# Editing an antibody Fv against a molybdopterin synthase subunit

The target is the molybdopterin synthase sulfur carrier subunit from Cellulomonas.

Target sequence: MTATMLLPAVLAGRAGGARTLHVTGATIAEVLEHVGAEHADLVEVIRGREGLSRYVNVYVNEVDVRGSGGLDTPVAAGDEIAVIPAVAGG

Starting Fv, with VH and VL each numbered sequentially: VH: QVQLVQSGAEVKKPGASVKVSCKASGYTSAYNLINWVRQAPGQGLEWMGEISLYLGGTYYDEKFQGRVTMTRDTSISTAYMELSRLRSDDTAVYYCARLGHSKRNPDDYWGQGTTVTVSS VL: DIQMTQSPSFLSASVGDRVTITCRASQSVDDDLAWYQQKPEKAPKRLIYKASSLQSGVPSRFSGSGSGTEFTLTISSLQPEDFATYYCQQDYRVPYTFGQGTKLEIK

Predicted structure:
Amino acid sequence: MTATMLLPAVLAGRAGGARTLHVTGATIAEVLEHVGAEHADLVEVIRGREGLSRYVNVYVNEVDVRGSGGLDTPVAAGDEIAVIPAVAGG
Amino acid sequence: QVQLVQSGAEVKKPGASVKVSCKASGYTSAYNLINWVRQAPGQGLEWMGEISLYLGGTYYDEKFQGRVTMTRDTSISTAYMELSRLRSDDTAVYYCARLGHSKRNPDDYWGQGTTVTVSS
Amino acid sequence: DIQMTQSPSFLSASVGDRVTITCRASQSVDDDLAWYQQKPEKAPKRLIYKASSLQSGVPSRFSGSGSGTEFTLTISSLQPEDFATYYCQQDYRVPYTFGQGTKLEIK
Repeated sequence: MTATMLLPAVLAGRAGGARTLHVTGATIAEVLEHVGAEHADLVEVIRGREGLSRYVNVYVNEVDVRGSGGLDTPVAAGDEIAVIPAVAGG
Repeated sequence: QVQLVQSGAEVKKPGASVKVSCKASGYTSAYNLINWVRQAPGQGLEWMGEISLYLGGTYYDEKFQGRVTMTRDTSISTAYMELSRLRSDDTAVYYCARLGHSKRNPDDYWGQGTTVTVSS
Repeated sequence: DIQMTQSPSFLSASVGDRVTITCRASQSVDDDLAWYQQKPEKAPKRLIYKASSLQSGVPSRFSGSGSGTEFTLTISSLQPEDFATYYCQQDYRVPYTFGQGTKLEIK
């Protein structure tokens, strides 16, 4: 079960230069755990102890996960997960 | 509507530095990345790096590491690119751009370009 | 770095012709490929993103196809305003890289 995580250039350096990662997991939390096994520095920017970092926004198929299940948001094969630096207050 | 307006043309001598500004207006809260691309006379496009306008994180192409610095001033929504130890082959038009990269944010916007001429 | 090689580097064609420009990546870029048009003394303008998606406001005579390492830009019926230089660009991995360009001139 493979989804795609998309990163801006400013985060790609934390993922070995990849803008596109092929990821697995049934939720955003599981995807981040999988990604963090190889790219811990990247996951530290996306998630803290209290949940998703306010300094990034995460989208599944163009829907902001904060408006749905947050870390519990379901992820299916073929989904696109976009990580974008947040503006003000994030 | 996003608009990117760049500072004016510069003439520099080898060994000097140049700092080009890029003022963004109409920028939405969901997308704030500025890329820098240059083009030498008669040549193709060359990506230099990216900065997050509000968070300040950067990524530089390795060929410019140690010579390029990208900064920003969030109070005036302006990004800067500074290139040091200039050589004649740094003569180029320097563009700032917002490059779309997903179906949610597909549009790109380019500044008008800043001509930098490095000559002795 | 991922090298992007365009073919041909120069193309002469007549209004009404069908034109195809190809772009080859040195390794897979999935569908993370864009096509740009640039006219003299102007900033580039993106025509296609994600290999085949047309930018808003771009005429439907432009189309893109391909994935992995081989991509094409097609202009189905060339118009006078289409004479320009075309670049492909990958944004699959940093550093983002452009092809060397294809200059399209009127025959």

All structures and effects on binding here are computed predictions, and none has been checked by experiment.

## 1. VH Thr28Val + VH Tyr59Asn

VH Thr28 in CDR-H1 has no lasting contact with the target, while VH Tyr59 in CDR-H2 rests against target Ala9 and Gly13. By the model, this mutant is far less likely to bind than the starting design, which remains the parent.

No reliable complex emerges. Losing the ring against the target's helix may matter, but the two edits cannot be judged separately.

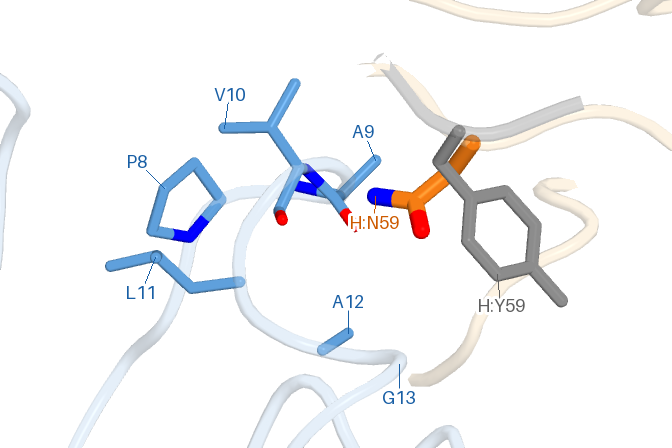
VH Tyr59Asn near target Ala9 and Gly13, with the old side chain gray, the new one orange and the target residues blue. Dashes in these pictures mark polar contacts in a single prediction; the text goes by what most predictions agree on, which may be fewer bonds.

## 2. VH Leu55Lys

VH Leu55 in CDR-H2 lies against target Tyr55 and Pro85. The model rates the mutant less likely to bind, so leucine stays.

Lysine keeps target Pro85 and reaches Ala86 but loses Tyr55. The two target rings probably prefer a branched hydrocarbon to a flexible, charged chain.

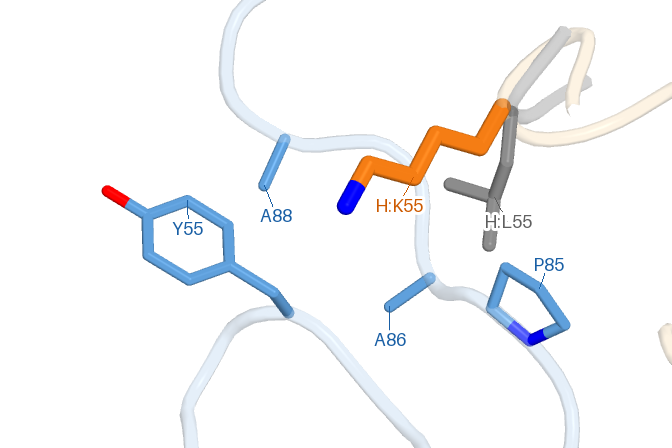
VH Leu55Lys with target Tyr55, Pro85 and Ala86.

## 3. VL Tyr92Asp

In CDR-L3, VL Tyr92 touches target Thr20 and forms a backbone-to-backbone hydrogen bond with target Arg19. The mutant is predicted to be about as likely to bind as the parent and is not kept.

The backbone bond survives, while the Thr20 packing and a hydrogen bond from VL Asp30 to target His22 disappear. This position seems to work mainly through its backbone.

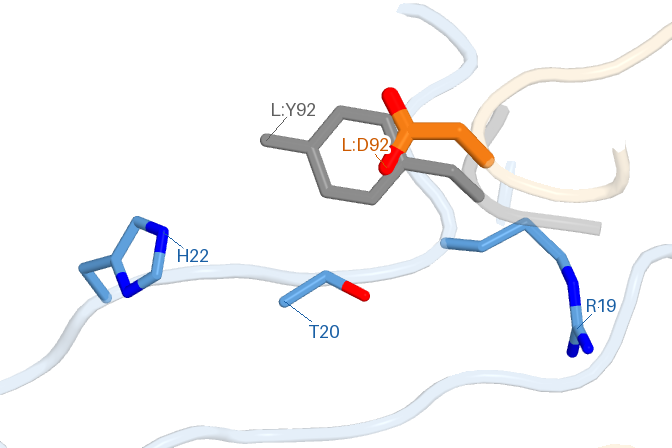
VL Tyr92Asp beside target Arg19, Thr20 and His22.

## 4. VL Val94Leu

VL Val94 in CDR-L3 sits among target Ala9, Ala12 and Gly17, and its backbone hydrogen-bonds to that of Gly17. With leucine, the Fv is less likely to bind in the model, and the parent stands.

The mutant cannot be placed on the target with confidence. Possibly the space among these small residues is too tight for a longer side chain.

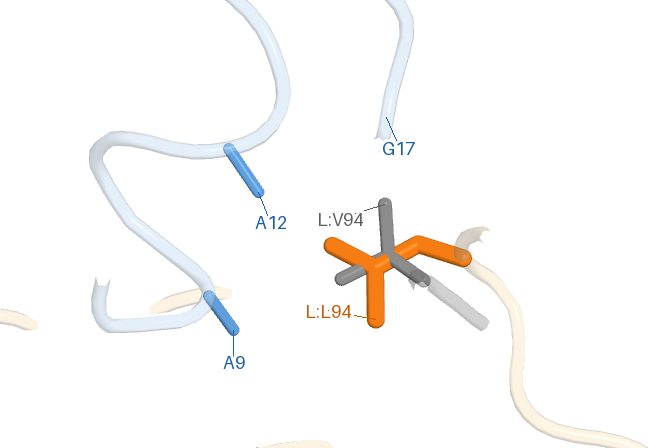
VL Val94Leu among target Ala9, Ala12 and Gly17.

## 5. VL Val94Lys

The same valine, next to target Ala9, Ala12 and Gly17, now becomes lysine. Binding is predicted to be far less likely, and the edit is dropped.

Again there is no trustworthy pose. Lysine adds both length and charge, and a snug nonpolar site would offer little to repay stripping water from its amino group.

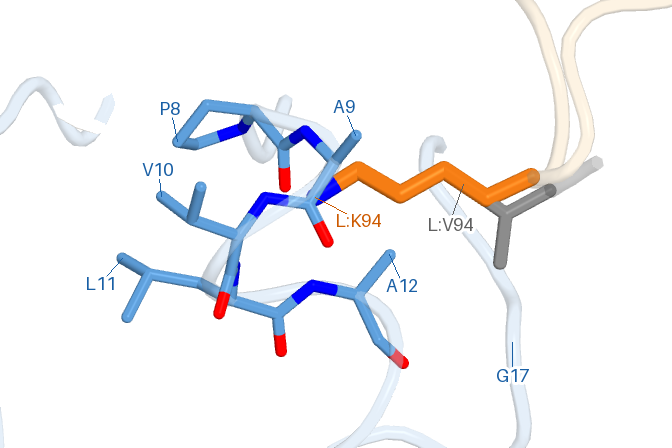
VL Val94Lys near target Ala9, Ala12 and Gly17.

## 6. VH Tyr31Phe

VH Tyr31 in CDR-H1 contacts target Ile84, and the edit removes only its hydroxyl. The model finds this mutant more likely to bind, and it becomes the parent.

Phenylalanine makes no consistent contact with the target, so the contacts do not explain the gain.

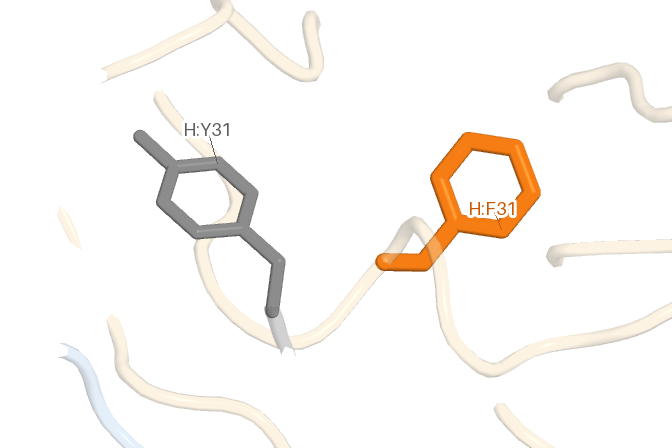
VH Tyr31Phe, with no target residue near enough to be drawn.

## 7. VH His101Ile

VH His101 in CDR-H3 leans on target Arg19 and hydrogen-bonds to it through both side chain and backbone. Isoleucine makes the Fv more likely to bind, by the model, and is carried forward.

In this mutant the backbone bond remains, and the side chain now meets target Pro8 and Ile84. Contacts also form between VH Ser29 and target Val87, and between VH Tyr54 and target Tyr55. Covering a nonpolar patch is apparently worth more here than histidine's hydrogen bond, for which water competes.

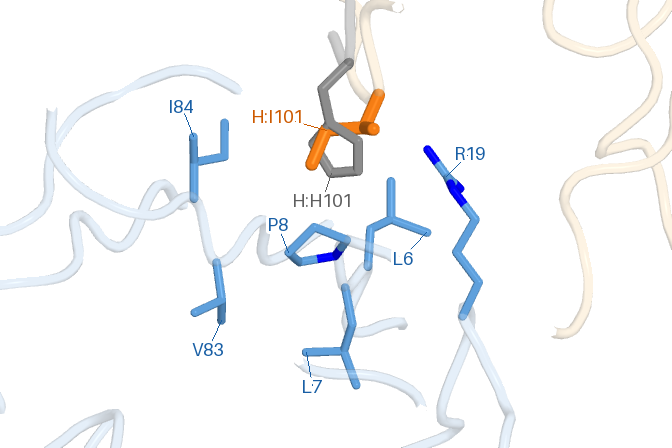
VH His101Ile with target Pro8, Arg19 and Ile84.

## 8. VH Ser52Asp + VH Tyr54Gln

Both positions lie in CDR-H2: VH Ser52 touches target Val10, and VH Tyr54 spreads over target Tyr55, Ala86, Val87 and Ala88. The pair leaves the Fv less likely to bind in the model, and neither edit is kept.

Aspartate contacts target Pro85, while glutamine retains only Val87 and Ala88. Among other shifts, VH Ile101 loses target Ile84. Greater polarity probably suits this largely nonpolar surface poorly, though either edit could be responsible.

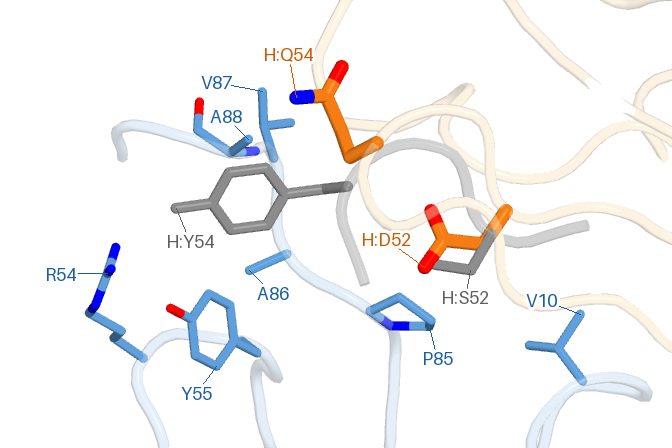
VH Ser52Asp + VH Tyr54Gln with target Val10, Tyr55 and Pro85 through Ala88.

## 9. VL Val94Thr

VL Val94 still touches target Ala9, Ala12 and Gly17. Threonine has nearly the same shape, with a hydroxyl in place of one methyl. The mutant is less likely to bind, according to the model, so valine stays.

Threonine preserves the backbone bond to target Gly17 but packs against Ala9 alone, and a salt bridge from VL Asp32 to target Arg19 is lost. Taken with leucine and lysine, this suggests that the site needs a side chain both small and nonpolar.

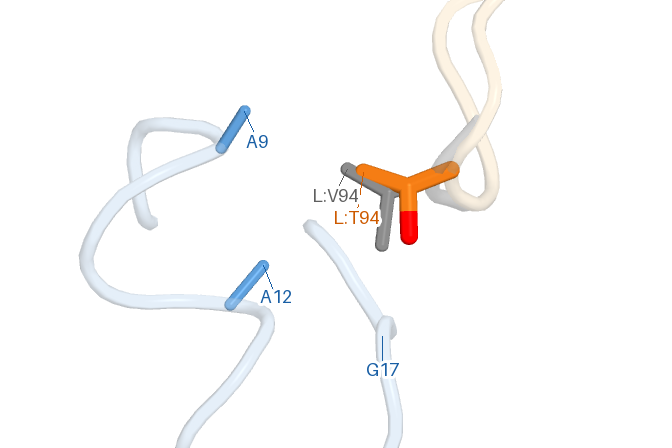
VL Val94Thr among target Ala9, Ala12 and Gly17.

## 10. VH Leu33Arg

VH Leu33 in CDR-H1 bridges target Pro8 and Pro85. The model judges the mutant far less likely to bind, and the parent is unchanged.

No dependable pose is found. Proline rings offer no partner for a positive charge, and the long arginine may also crowd the interface.

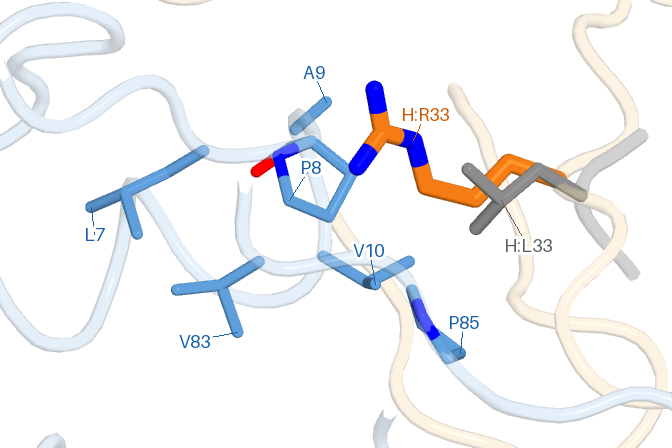
VH Leu33Arg near target Pro8, Val10 and Pro85.

## 11. VH Arg104Leu

VH Arg104 in CDR-H3 lies against target Tyr59 and Glu62. Its backbone hydrogen-bonds to that glutamate, and its side chain to the glutamate's backbone. By the model, the leucine mutant is more likely to bind, and it takes over as parent.

Leucine touches both target residues without the hydrogen bonds, and VL Asp30 regains its bond to target His22. Packing seems to be what counts here, and leucine may supply it without the cost of dehydrating and immobilizing an arginine.

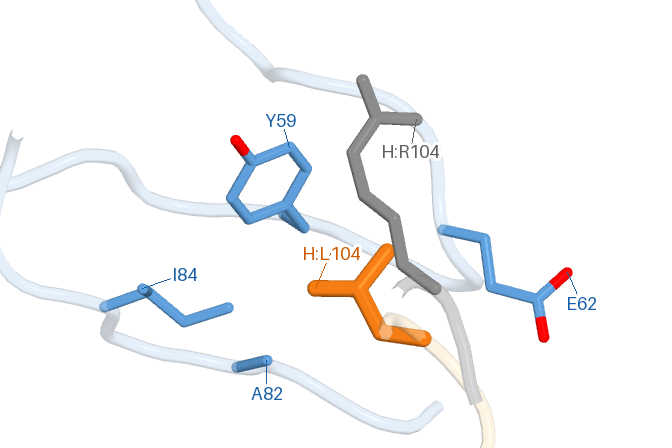
VH Arg104Leu with target Tyr59, Glu62, Ala82 and Ile84.

## 12. VH Ser29Tyr + VL Tyr96Phe

VH Ser29 in CDR-H1 touches target Val87. VL Tyr96 in CDR-L3 contacts target Ala9 and Arg19 and hydrogen-bonds to the Ala9 backbone. The predicted likelihood of binding hardly moves, and the parent is retained.

Both new side chains keep the old packing partners, but phenylalanine cannot make the hydrogen bond. That bond looks dispensable, unless the two edits offset each other.

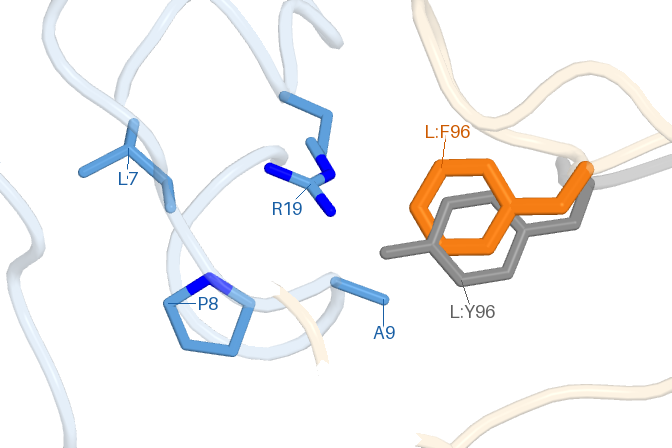
VL Tyr96Phe beside target Ala9 and Arg19.

## 13. VH Leu55Ile + VL Tyr96Asp

VH Leu55 rests on target Tyr55 and Pro85, while VL Tyr96 touches target Ala9 and Arg19 and bonds to the Ala9 backbone. This mutant is far more likely to bind, by the model, and both edits enter the parent.

Isoleucine keeps leucine's partners. Aspartate gives up target Ala9 and forms a salt bridge with target Arg19, which VL Val94 now also touches, while some CDR-H2 packing is lost. The new charge pair is a plausible source of the gain, but neither edit is tested alone.

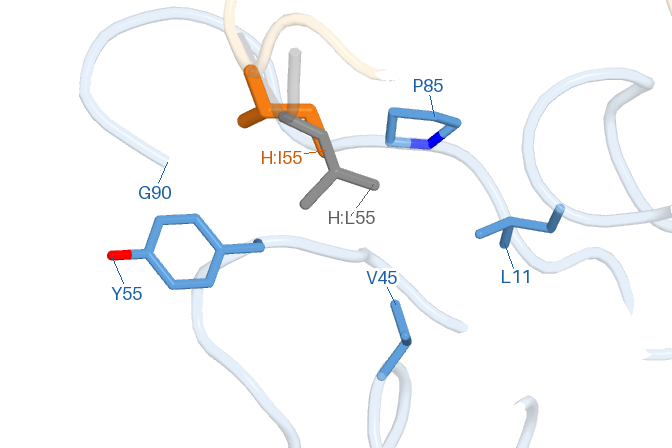
VH Leu55Ile with target Val45, Tyr55 and Pro85.

## 14. VL Lys50Ser

VL Lys50 in CDR-L2 only grazes target Leu6 and Glu80. Mutant and parent are about equally likely to bind in the model, so lysine remains.

Serine has no persistent target contact. The lysine probably contributes little, despite the nearby glutamate.

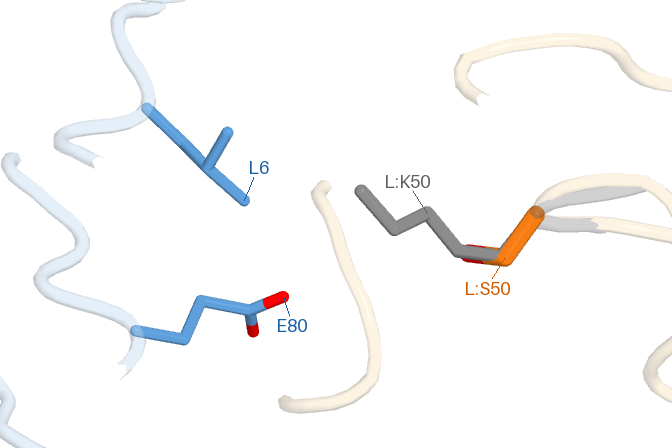
VL Lys50Ser near target Leu6 and Glu80.

## 15. VH Thr58Ala

VH Thr58 in CDR-H2 makes glancing contact with target Val10. Alanine leaves the Fv about as likely to bind, by the model, and is not adopted.

It brushes the same residue, while VH Ser52 gains target Val10 and VH Ser29 loses target Val87. So marginal a side chain presumably has little to lose by shrinking.

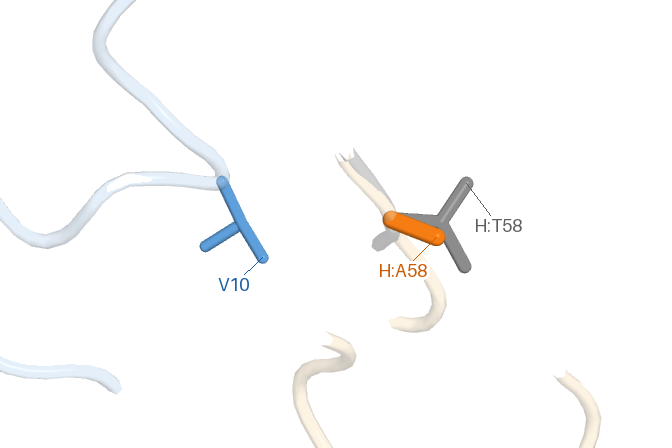
VH Thr58Ala beside target Val10.

## 16. VH Ser29Asp

This edit puts a negative charge at VH Ser29, which touches target Val87. The model sees binding as about equally likely, and the parent stays.

Aspartate keeps that contact, as tyrosine does in mutant 12. The position appears tolerant, perhaps because its side chain can stay partly in water.

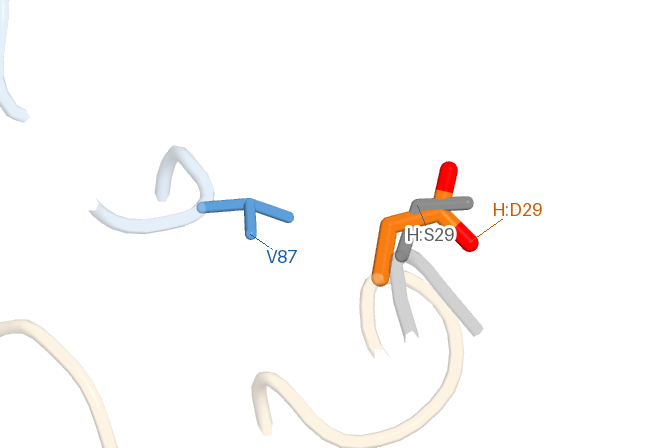
VH Ser29Asp beside target Val87.

## 17. VH Leu33Ala + VH Ser52Leu

VH Leu33 now contacts target Pro8, Val10 and Pro85, while VH Ser52 just reaches the last two. The mutant is predicted to be far less likely to bind and is set aside.

Alanine loses hold of the target, and the new leucine takes up target Pro8 and Pro85. The pose shifts: VH Phe31 and VH Glu50 find new partners, but VH Ser29 and VH Asn32 lose target Val87, and Asn32 also loses its bond to the target Pro85 backbone. Together with mutant 10, this suggests that nonpolar bulk belongs at VH position 33, although the edit at 52 may share the blame.

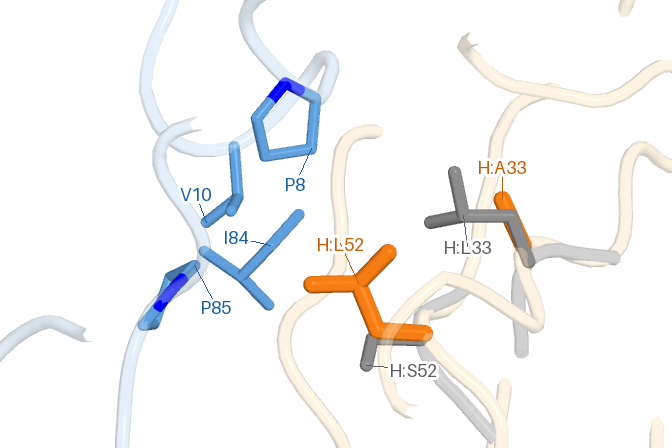
VH Leu33Ala + VH Ser52Leu with target Pro8, Val10, Ile84 and Pro85.

## The final design and what the target wants

The best design is mutant 13, which carries VH Tyr31Phe + VH Leu55Ile + VH His101Ile + VH Arg104Leu + VL Tyr96Asp. By the model, it is far more likely to bind than the starting Fv, and its interface is predicted with confidence.

Final Fv: VH: QVQLVQSGAEVKKPGASVKVSCKASGYTSAFNLINWVRQAPGQGLEWMGEISLYIGGTYYDEKFQGRVTMTRDTSISTAYMELSRLRSDDTAVYYCARLGISKLNPDDYWGQGTTVTVSS VL: DIQMTQSPSFLSASVGDRVTITCRASQSVDDDLAWYQQKPEKAPKRLIYKASSLQSGVPSRFSGSGSGTEFTLTISSLQPEDFATYYCQQDYRVPDTFGQGTKLEIK

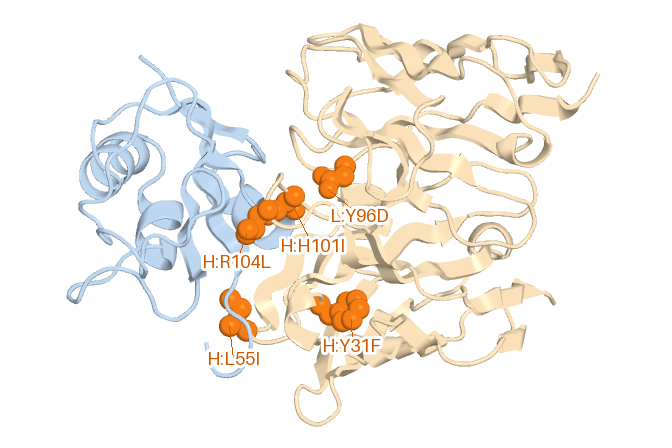
The whole final complex, with the target pale blue, the Fv pale orange and the side chains that differ from the start as orange spheres.

The predictions favor branched, nonpolar side chains at the main packing sites. VH Leu33 covers target Pro8, Val10 and Pro85, and VH Ile55 meets target Tyr55 and Pro85. In CDR-H3, VH Ile101 lies on target Pro8 and Ile84, and VH Leu104 on target Tyr59 and Glu62. At VL 94, against the target's helix, valine beats every replacement tried. Phenylalanine is preferred to tyrosine at VH 31, for reasons the contacts do not reveal.

The favored design also pairs VL Asp96 with target Arg19, though that edit's benefit is seen only together with VH Ile55. It has hydrogen bonds from VH Glu50 to the backbone of target Ala9 and Val10, from VL Asp30 and Asp32 to target His22 and Thr20, and from the CDR-L3 backbone to target Gly17, Arg19 and Thr20. The individual worth of these bonds is untested.

The predictions argue against positive charge at VH 33, VH 55 or VL 94, and against extra length or polarity at VL 94. They also disfavor making VH 52 and 54 more polar together, or moving the leucine from VH 33 to 52. The edits tried at VH 29, VH 58, VL 50 and VL 92 make little predicted difference.